The target is an Hpt domain-containing protein from the Cyanobacteriota/Melainabacteria group. Its site is mostly helical and mixes hydrophobic side chains with charged ones, many of them acidic.

Target sequence: MGPSVVEESTIPALPDAPVNLKELEQALEIDGAHEIAAGFLEDVASIPEKLSRAVNSKDKEAIRSAAHLLKGCCLIIMAQDTAEKAARMERQAGSGELEHCEQLLPELLQSLQKTVKCLEAYIDES

Starting binder, a nanobody: QVQLVESGGGLVQPGGSLRLSCAASGFTVSDYDMYWVRQAPGKGPEWLSHMDAYSGSTKYTDSVKGRFTISRDNAKNTLYLQMNSLKPDDTAVYYCVARRPGSYDIGYWGQGTQVTVSS

In silico complex, binder last:
């Protein structure tokens, strides 16, 4: 019970929200949205370590492959910022711009963490 | 190898129509939940329409309901989006998305096709 906001359920997803949960539920229905959110959290749990290791070892194909997977997961979950950064890293790795991948990595991981926290809160709300 | 290729985009005047195609290879479209999604410049992706894998039943977001129609041709392994009464706000890159029922591992996205609605 925060402030007396009588239209809490009608507040649109804000532009800075990492995931548009209302649209996700409309597209996949409530059960589907919860299942895909839980699956997302499981699928991406190892991505920060895999991506960091691939970037540190300058493993072009490992970077491209991990970024590609992350991009797909994020597009389905409606996580625009993370999806755009993952797509950029996938392209940079594919063209051999590995120094750019190193520069992008912290921003991508920060964006992913915001998406993860949003979905964790979503699942924790009954 | 799984691949989705969107086509049929272009420049059209407000009130016009376009039909988008999504040719799939490497899987059978009728076994997958199929979606149309669009992304306008600087905005997040927006789910537009869904076709259920088994029943073939369809659902639409409010902004396109009555104007857009999702369909598939199983013999051609192709998904379609018929878009009528197009508005400038419909300007976006349009993607088809395939998601296997009961799996969260990978959603497949095509490269997208650009639709521009401008007078």
């Amino acid at each position: 019970m925060g402030p007396s906001v009588v239209e809490e359920s009608t507040i649109p997803a804000l532009p800075d929200a990492p995931v548009n949960l209302k649209e996700l539920e409309q597209a996949l229905e409530i059960d589907g949205a919860h299942e895909i959110a839980a699956g997302f959290l499981e699928d991406v749990a190892s991505i920060p370590e895999k991506l960091s290791r691939a970037v540190n070892s300058k493993d072009k194909e490992a970077i491209r492959s991990a970024a590609h997977l992350l991009k797909g997961c994020c597009l389905i979950i409606m996580a625009q910022d993370t999806a755009e950064k993952a797509a950029r890293m996938e392209r940079q790795a594919g063209s051999g711009e590995l120094e750019h991948c190193e520069q992008l990595l912290p921003e991508l991981l920060q964006s992913l963490q915001k998406t993860v926290k949003c979905l964790e809160a979503y699942i924790d709300e009954s | 190898q799984v691949q989705l290729v969107e086509s049929g985009g272009g420049l059209v005047q407000p009130g016009g129509s376009l039909r988008l195609s999504c040719a799939a290879s490497g899987f059978t479209v009728s076994d997958y939940d199929m979606y149309w999604v669009r992304q306008a410049p600087g905005k997040g992706p927006e789910w537009l329409s869904h076709m259920d894998a088994y029943s073939g039943s369809t659902k639409y977001t409010d902004s396109v309901k009555g104007r857009f129609t999702i369909s598939r041709d199983n013999a051609k392994n192709t998904l379609y989006l018929q878009m009528n009464s197009l508005k400038p706000d419909d300007t976006a890159v349009y993607y088809c998305v395939a998601r296997r029922p009961g799996s969260y591992d990978i959603g497949y996205w095509g490269q997208g096709t650009q639709v521009t609605v401008s007078s």

All structures and binding changes here are computed predictions, not experimental observations. Numbering is sequential along each chain, rather than by an antibody scheme. Each variant is made from the parent, the best design so far.

## Variant 1

Problem: Should I expect D52I and S55T, in CDR2, to change binding? The starting nanobody has no reliable pose, so its contacts are unknown.

Solution: Yes, predicted binding worsens. The variant cannot be placed either, leaving the cause unclear.

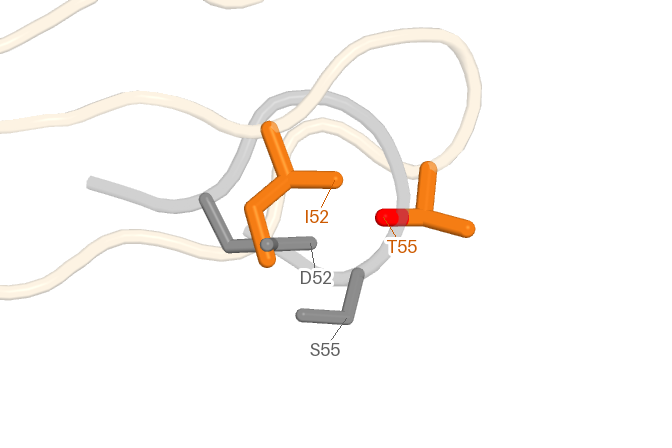
D52I and S55T, with old side chains gray and new ones orange; target residues, blue in other close-ups, are too distant to draw. Only one of the repeated predictions is pictured each time, with dashes for its possible hydrogen bonds; the text counts only contacts that most of the models share.

## Variant 2

Problem: Is pairing Y35Q in CDR1 with R99K in CDR3 favourable or unfavourable?

Solution: Unfavourable, in the model. There is still no dependable pose to explain why.

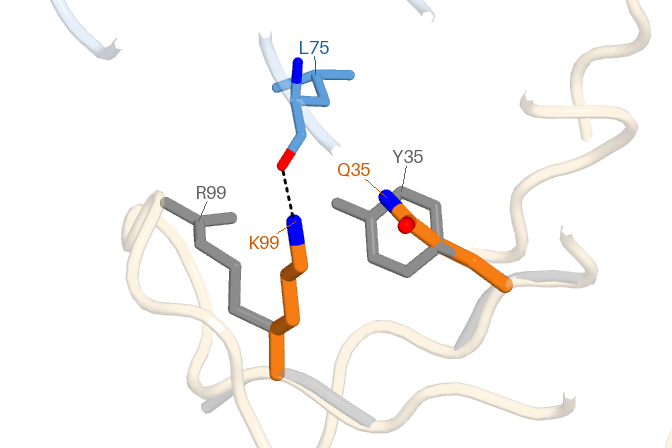
Y35Q and R99K, with target Leu75.

## Variant 3

Problem: Where do V97F and I106L, both in CDR3, put the binder relative to its parent?

Solution: Ahead in predicted binding, and both carry forward. A pose emerges, with Phe97 against target Ile36 and Ile76. Leu106 meets target Ile36, Gly39, Phe40, Asp43 and Cys73, and its backbone hydrogen-bonds to Asp43. The pair probably helps by covering this largely hydrophobic patch.

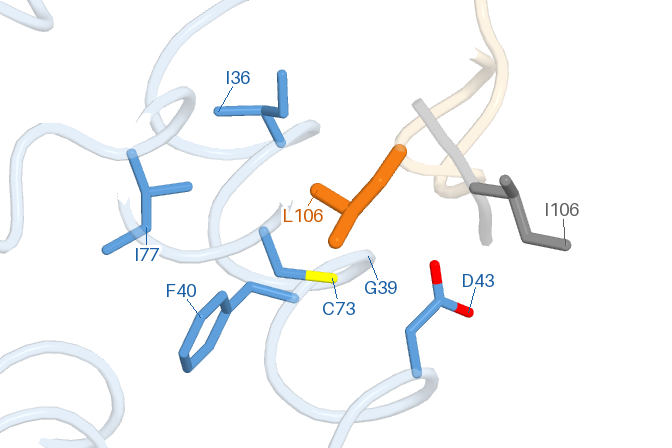
I106L among target Ile36, Gly39, Phe40, Asp43 and Cys73.

## Variant 4

Problem: Binder Asp105, in CDR3, lies near the like-charged target Asp43. Does D105V improve binding?

Solution: No, predicted binding falls sharply, and the pose becomes uncertain. Despite the apparent repulsion, aspartate may support this loop's shape.

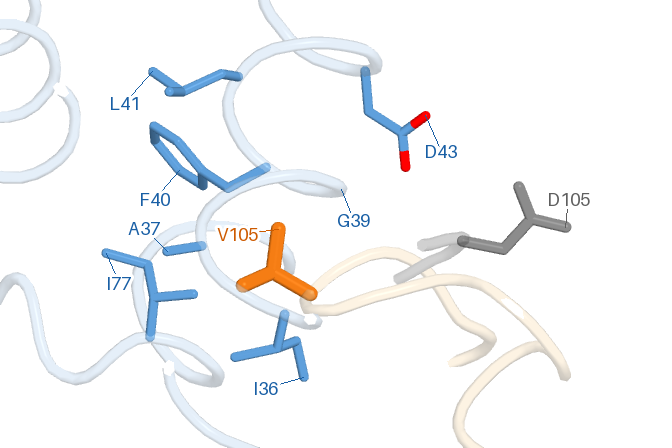
D105V laid onto the parent's pose, with target Ile36, Phe40 and Asp43.

## Variant 5

Problem: Binder Tyr104 rests on target Ala38 and shares a backbone hydrogen bond with target Gly39. Should Y104D change binding?

Solution: Predicted binding stays about the same, and the parent remains. Asp104 sits near the negative target Glu42 with no evident cost, suggesting the ring is dispensable here.

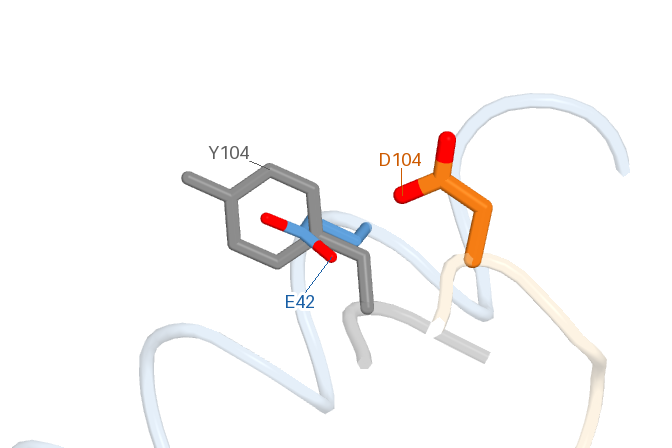
Y104D with target Glu42.

## Variant 6

Problem: In CDR3, Pro101 has no steady contact and Ser103 grazes target Glu35. Are P101S and S103Y favourable together?

Solution: Yes, by prediction, and both are kept. Each new residue only brushes Glu35, but the backbone of binder Gly102 gains a hydrogen bond to it. The pair may let the loop settle differently.

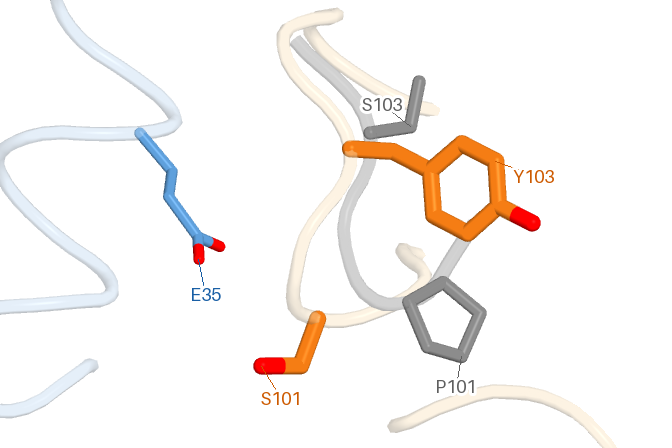
P101S and S103Y with target Glu35.

## Variant 7

Problem: Asp33, in CDR1, makes no lasting target contact. Where does D33E stand against the parent?

Solution: Ahead in the model, so it becomes the parent. The longer Glu33 also lacks a steady contact, while binder Leu106 trades target Gly39 for Ile76. Any benefit appears indirect.

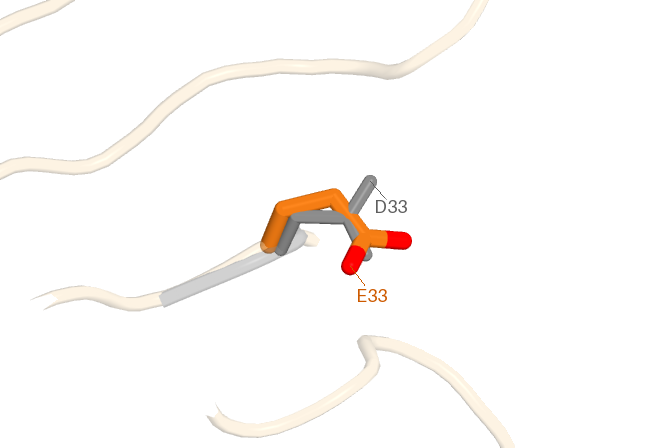
D33E, with no target residue close enough to draw.

## Variant 8

Problem: Binder Gly102 hydrogen-bonds to target Glu35, Tyr104 lies against target Glu35 and Ala38, and Leu106 covers target Ile36, Phe40, Cys73 and Ile76. Do G102I, Y104K and L106R improve binding?

Solution: No, predicted binding declines greatly. Ile102 loses contact, Lys104 skims target Glu42 and Asp43, and Arg106 just reaches target Leu69. Losing leucine's hydrophobic packing plausibly contributes.

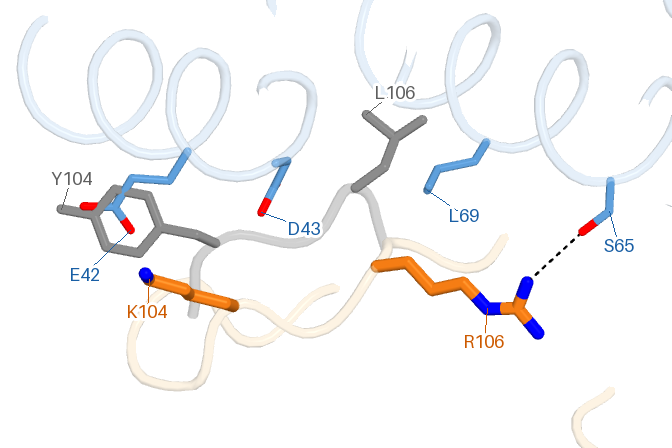
L106R and Y104K with target Glu42, Asp43, Ser65 and Leu69.

## Variant 9

Problem: Should Y104R alone, replacing the tyrosine on target Glu35 and Ala38, change binding?

Solution: Yes, the prediction worsens. Yet Arg104 forms a salt bridge with target Glu42 and a backbone hydrogen bond with target Gly39. In this pose, the charge pair may not repay the cost of ordering and desolvating arginine.

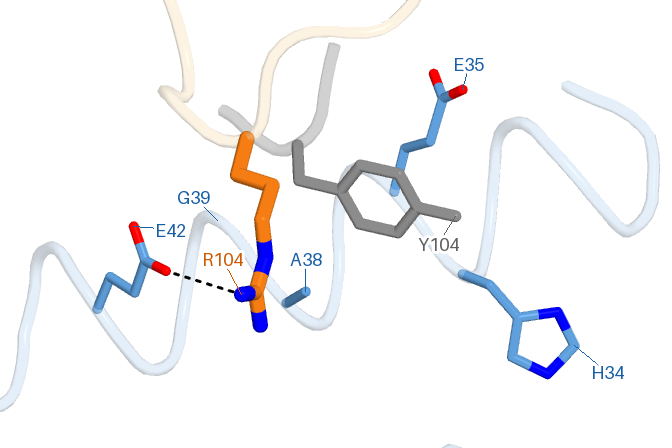
Y104R with target Glu35, Ala38, Gly39 and Glu42.

## Variant 10

Problem: Binder Arg99 forms a salt bridge with target Glu35 and leans on target Ile36, while binder Tyr103 grazes Glu35. Are R99L and Y103W favourable or unfavourable?

Solution: Neither; they look neutral in the model and are not kept. Leu99 meets target Ile76, and Trp103 still only grazes Glu35. New packing, including binder Phe97 on target Gly72 and Leu75, may offset the lost salt bridge.

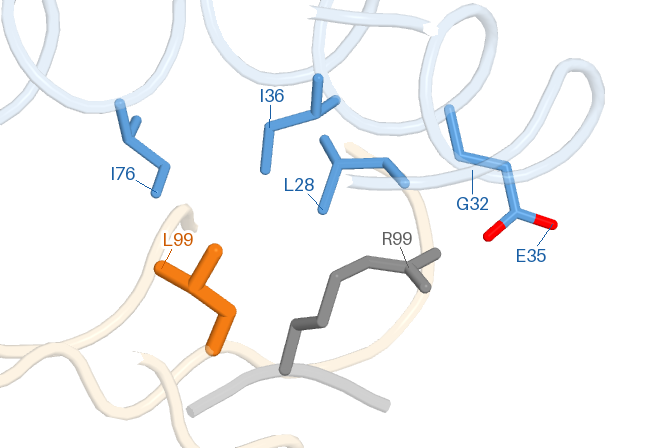
R99L with target Leu28, Glu35, Ile36 and Ile76.

## Variant 11

Problem: Binder Gly102 bonds through its backbone to target Glu35, and Asp105 lightly touches target Glu35, Ile36 and Gly39. Where does G102I with D105V stand?

Solution: Far behind the parent in predicted binding. Ile102 merely brushes target Glu35, and Val105 target Asp43. The hydrogen bond is lost, apparently without either hydrophobic side chain becoming buried.

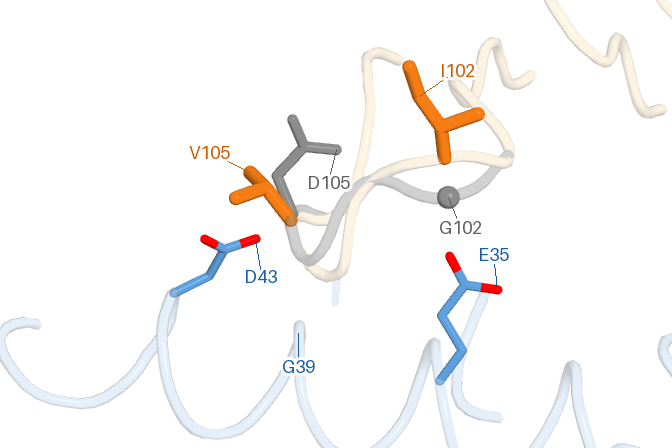
G102I and D105V with target Glu35, Gly39 and Asp43.

## Variant 12

Problem: Does D105V alone improve the current parent, whose Asp105 skims target Glu35, Ile36 and Gly39?

Solution: No, computed binding drops steeply. Val105 scarcely reaches target Asp43, and binder Leu106 loses target Ile36 and Phe40. Aspartate may help position its neighbour in this loop arrangement.

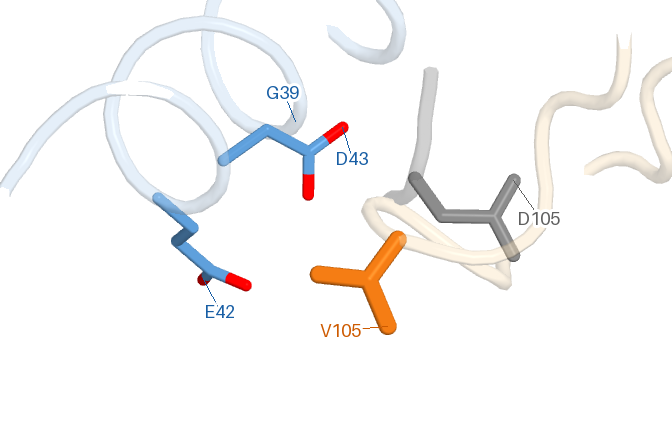
D105V with target Gly39, Glu42 and Asp43.

## Variant 13

Problem: Ser57, in CDR2, has no steady contact, and Tyr104 rests on target Glu35 and Ala38. Should S57V with Y104R change binding?

Solution: Yes, for the worse, as modelled. Val57 finds no partner, and Arg104 again pairs with target Glu42. That salt bridge again seems insufficient.

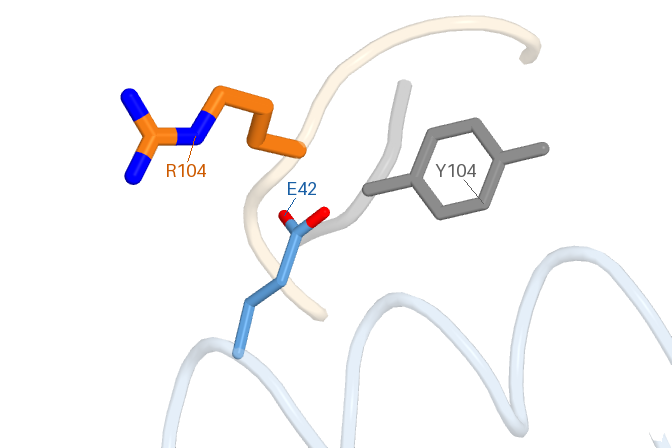
Y104R with target Glu42.

## Variant 14

Problem: Binder Phe97 contacts target Ile36 and Ile76, and Arg99 engages target Glu35 and Ile36. Are F97I and R99K favourable together?

Solution: No, they are predicted to be strongly unfavourable, and no reliable pose remains. Hydrophobicity and charge are preserved, so side-chain shape may matter, though neither substitution can be singled out.

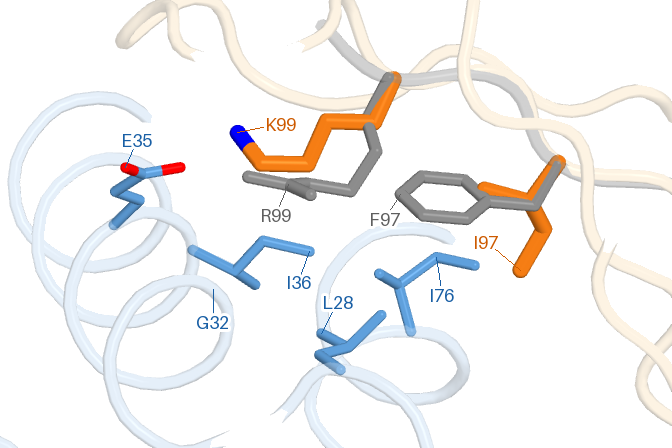
F97I and R99K laid onto the parent's pose, with target Glu35, Ile36 and Ile76.

## Variant 15

Problem: Binder Arg99 pairs with target Glu35, Arg100 grazes it, and Leu106 covers the hydrophobic patch. Where do R99G, R100V and L106W leave the binder?

Solution: Far behind the parent, by prediction. The pose shifts, Gly99 and Val100 hold no contact, and Trp106 only brushes target Asp43. Tryptophan may be too bulky for leucine's place, and the lost positive charges may also count.

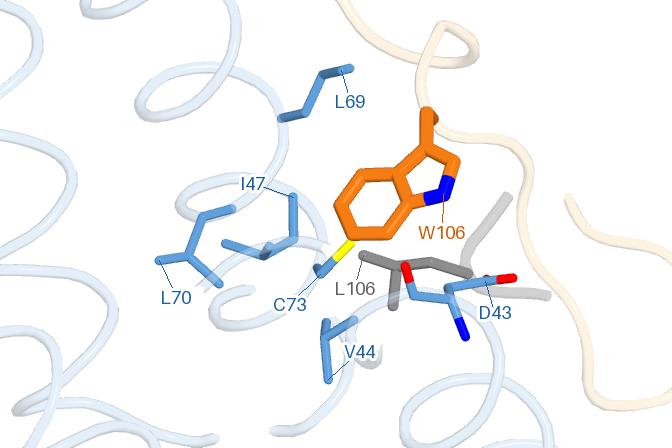
L106W with target Asp43, Val44, Leu69 and Cys73.

## Variant 16

Problem: Binder Phe97 and Leu106 share target Ile36 and Ile76, while Tyr103 skims target Glu35. Do F97L, Y103M and L106I improve binding?

Solution: No, modelled binding is much weaker. In a shifted pose, Leu97 meets target Gly72 and Ile76, Met103 grazes target Glu42 and Asp43, and Ile106 lies against Asp43. Reduced cover of the hydrophobic patch is a likely cause.

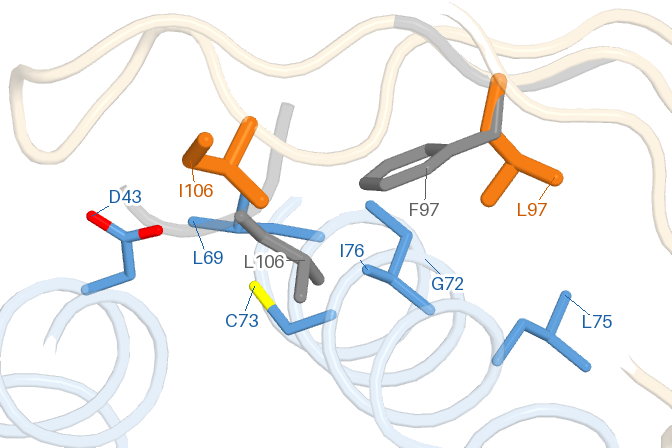
F97L and L106I with target Asp43, Gly72, Cys73 and Ile76.

## Variant 17

Problem: Binder Gly102 bonds to target Glu35, Tyr104 rests on target Glu35 and Ala38, and Asp105 skims the same stretch. Should G102I, Y104R and D105V together change binding?

Solution: Yes, predicted binding improves, and all three are kept. The pose shifts, and Val105 settles against target Ile36, Phe40, Asp43, Cys73 and Ile76, its backbone hydrogen-bonding to Asp43. Arg104 forms salt bridges with target Glu42 and Asp43. Ile102 brushes target Leu28 and Ile36, and binder Arg99 loses its salt bridge.

On this same parent, Y104R alone loses, as does G102I with D105V, so the substitutions depend on one another. Arginine plausibly holds the loop in a position where valine can be buried.

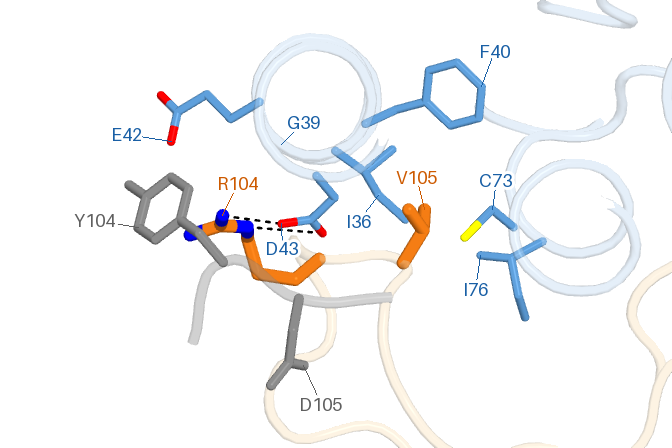
Y104R and D105V with target Ile36, Phe40, Glu42, Asp43, Cys73 and Ile76.

## What the target favours

Variant 17 is the best design, with a confidently modelled interface and far better predicted binding than the start. It carries D33E, V97F, P101S, G102I, S103Y, Y104R, D105V and I106L.

Final sequence: QVQLVESGGGLVQPGGSLRLSCAASGFTVSDYEMYWVRQAPGKGPEWLSHMDAYSGSTKYTDSVKGRFTISRDNAKNTLYLQMNSLKPDDTAVYYCFARRSIYRVLGYWGQGTQVTVSS

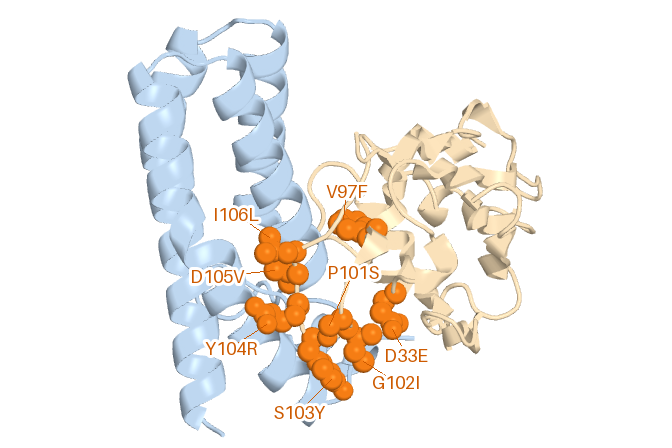
The final complex, with the target pale blue, the binder pale orange and substituted side chains as orange spheres.

The predictions favour a compact aliphatic side chain on the target patch of Ile36, Phe40, Cys73 and Ile76. Binder Leu106 first fills this role, then Val105 takes over as Leu106 moves to target Asp43 and Leu69. They also favour an aromatic residue at binder position 97, against target Gly72, Leu75 and Ile76. Arginine at 104 suits target Glu42 and Asp43 when accompanied by binder Ile102 and Val105.

The framework extends the modelled interface. Binder Gln39, Pro45 and Tyr95 meet target Leu75, and the backbone of binder residues 42 to 44 bonds to target Gln80. Binder Trp47 rests on target Ala27, and Trp109 on target His68, Leu69 and Gly72.

The predictions argue against the combinations that replace binder Phe97 or Leu106, even conservatively, and against introducing Arg104 or Val105 alone. An added salt bridge or hydrophobic group seems to help only when the surrounding loop can position it.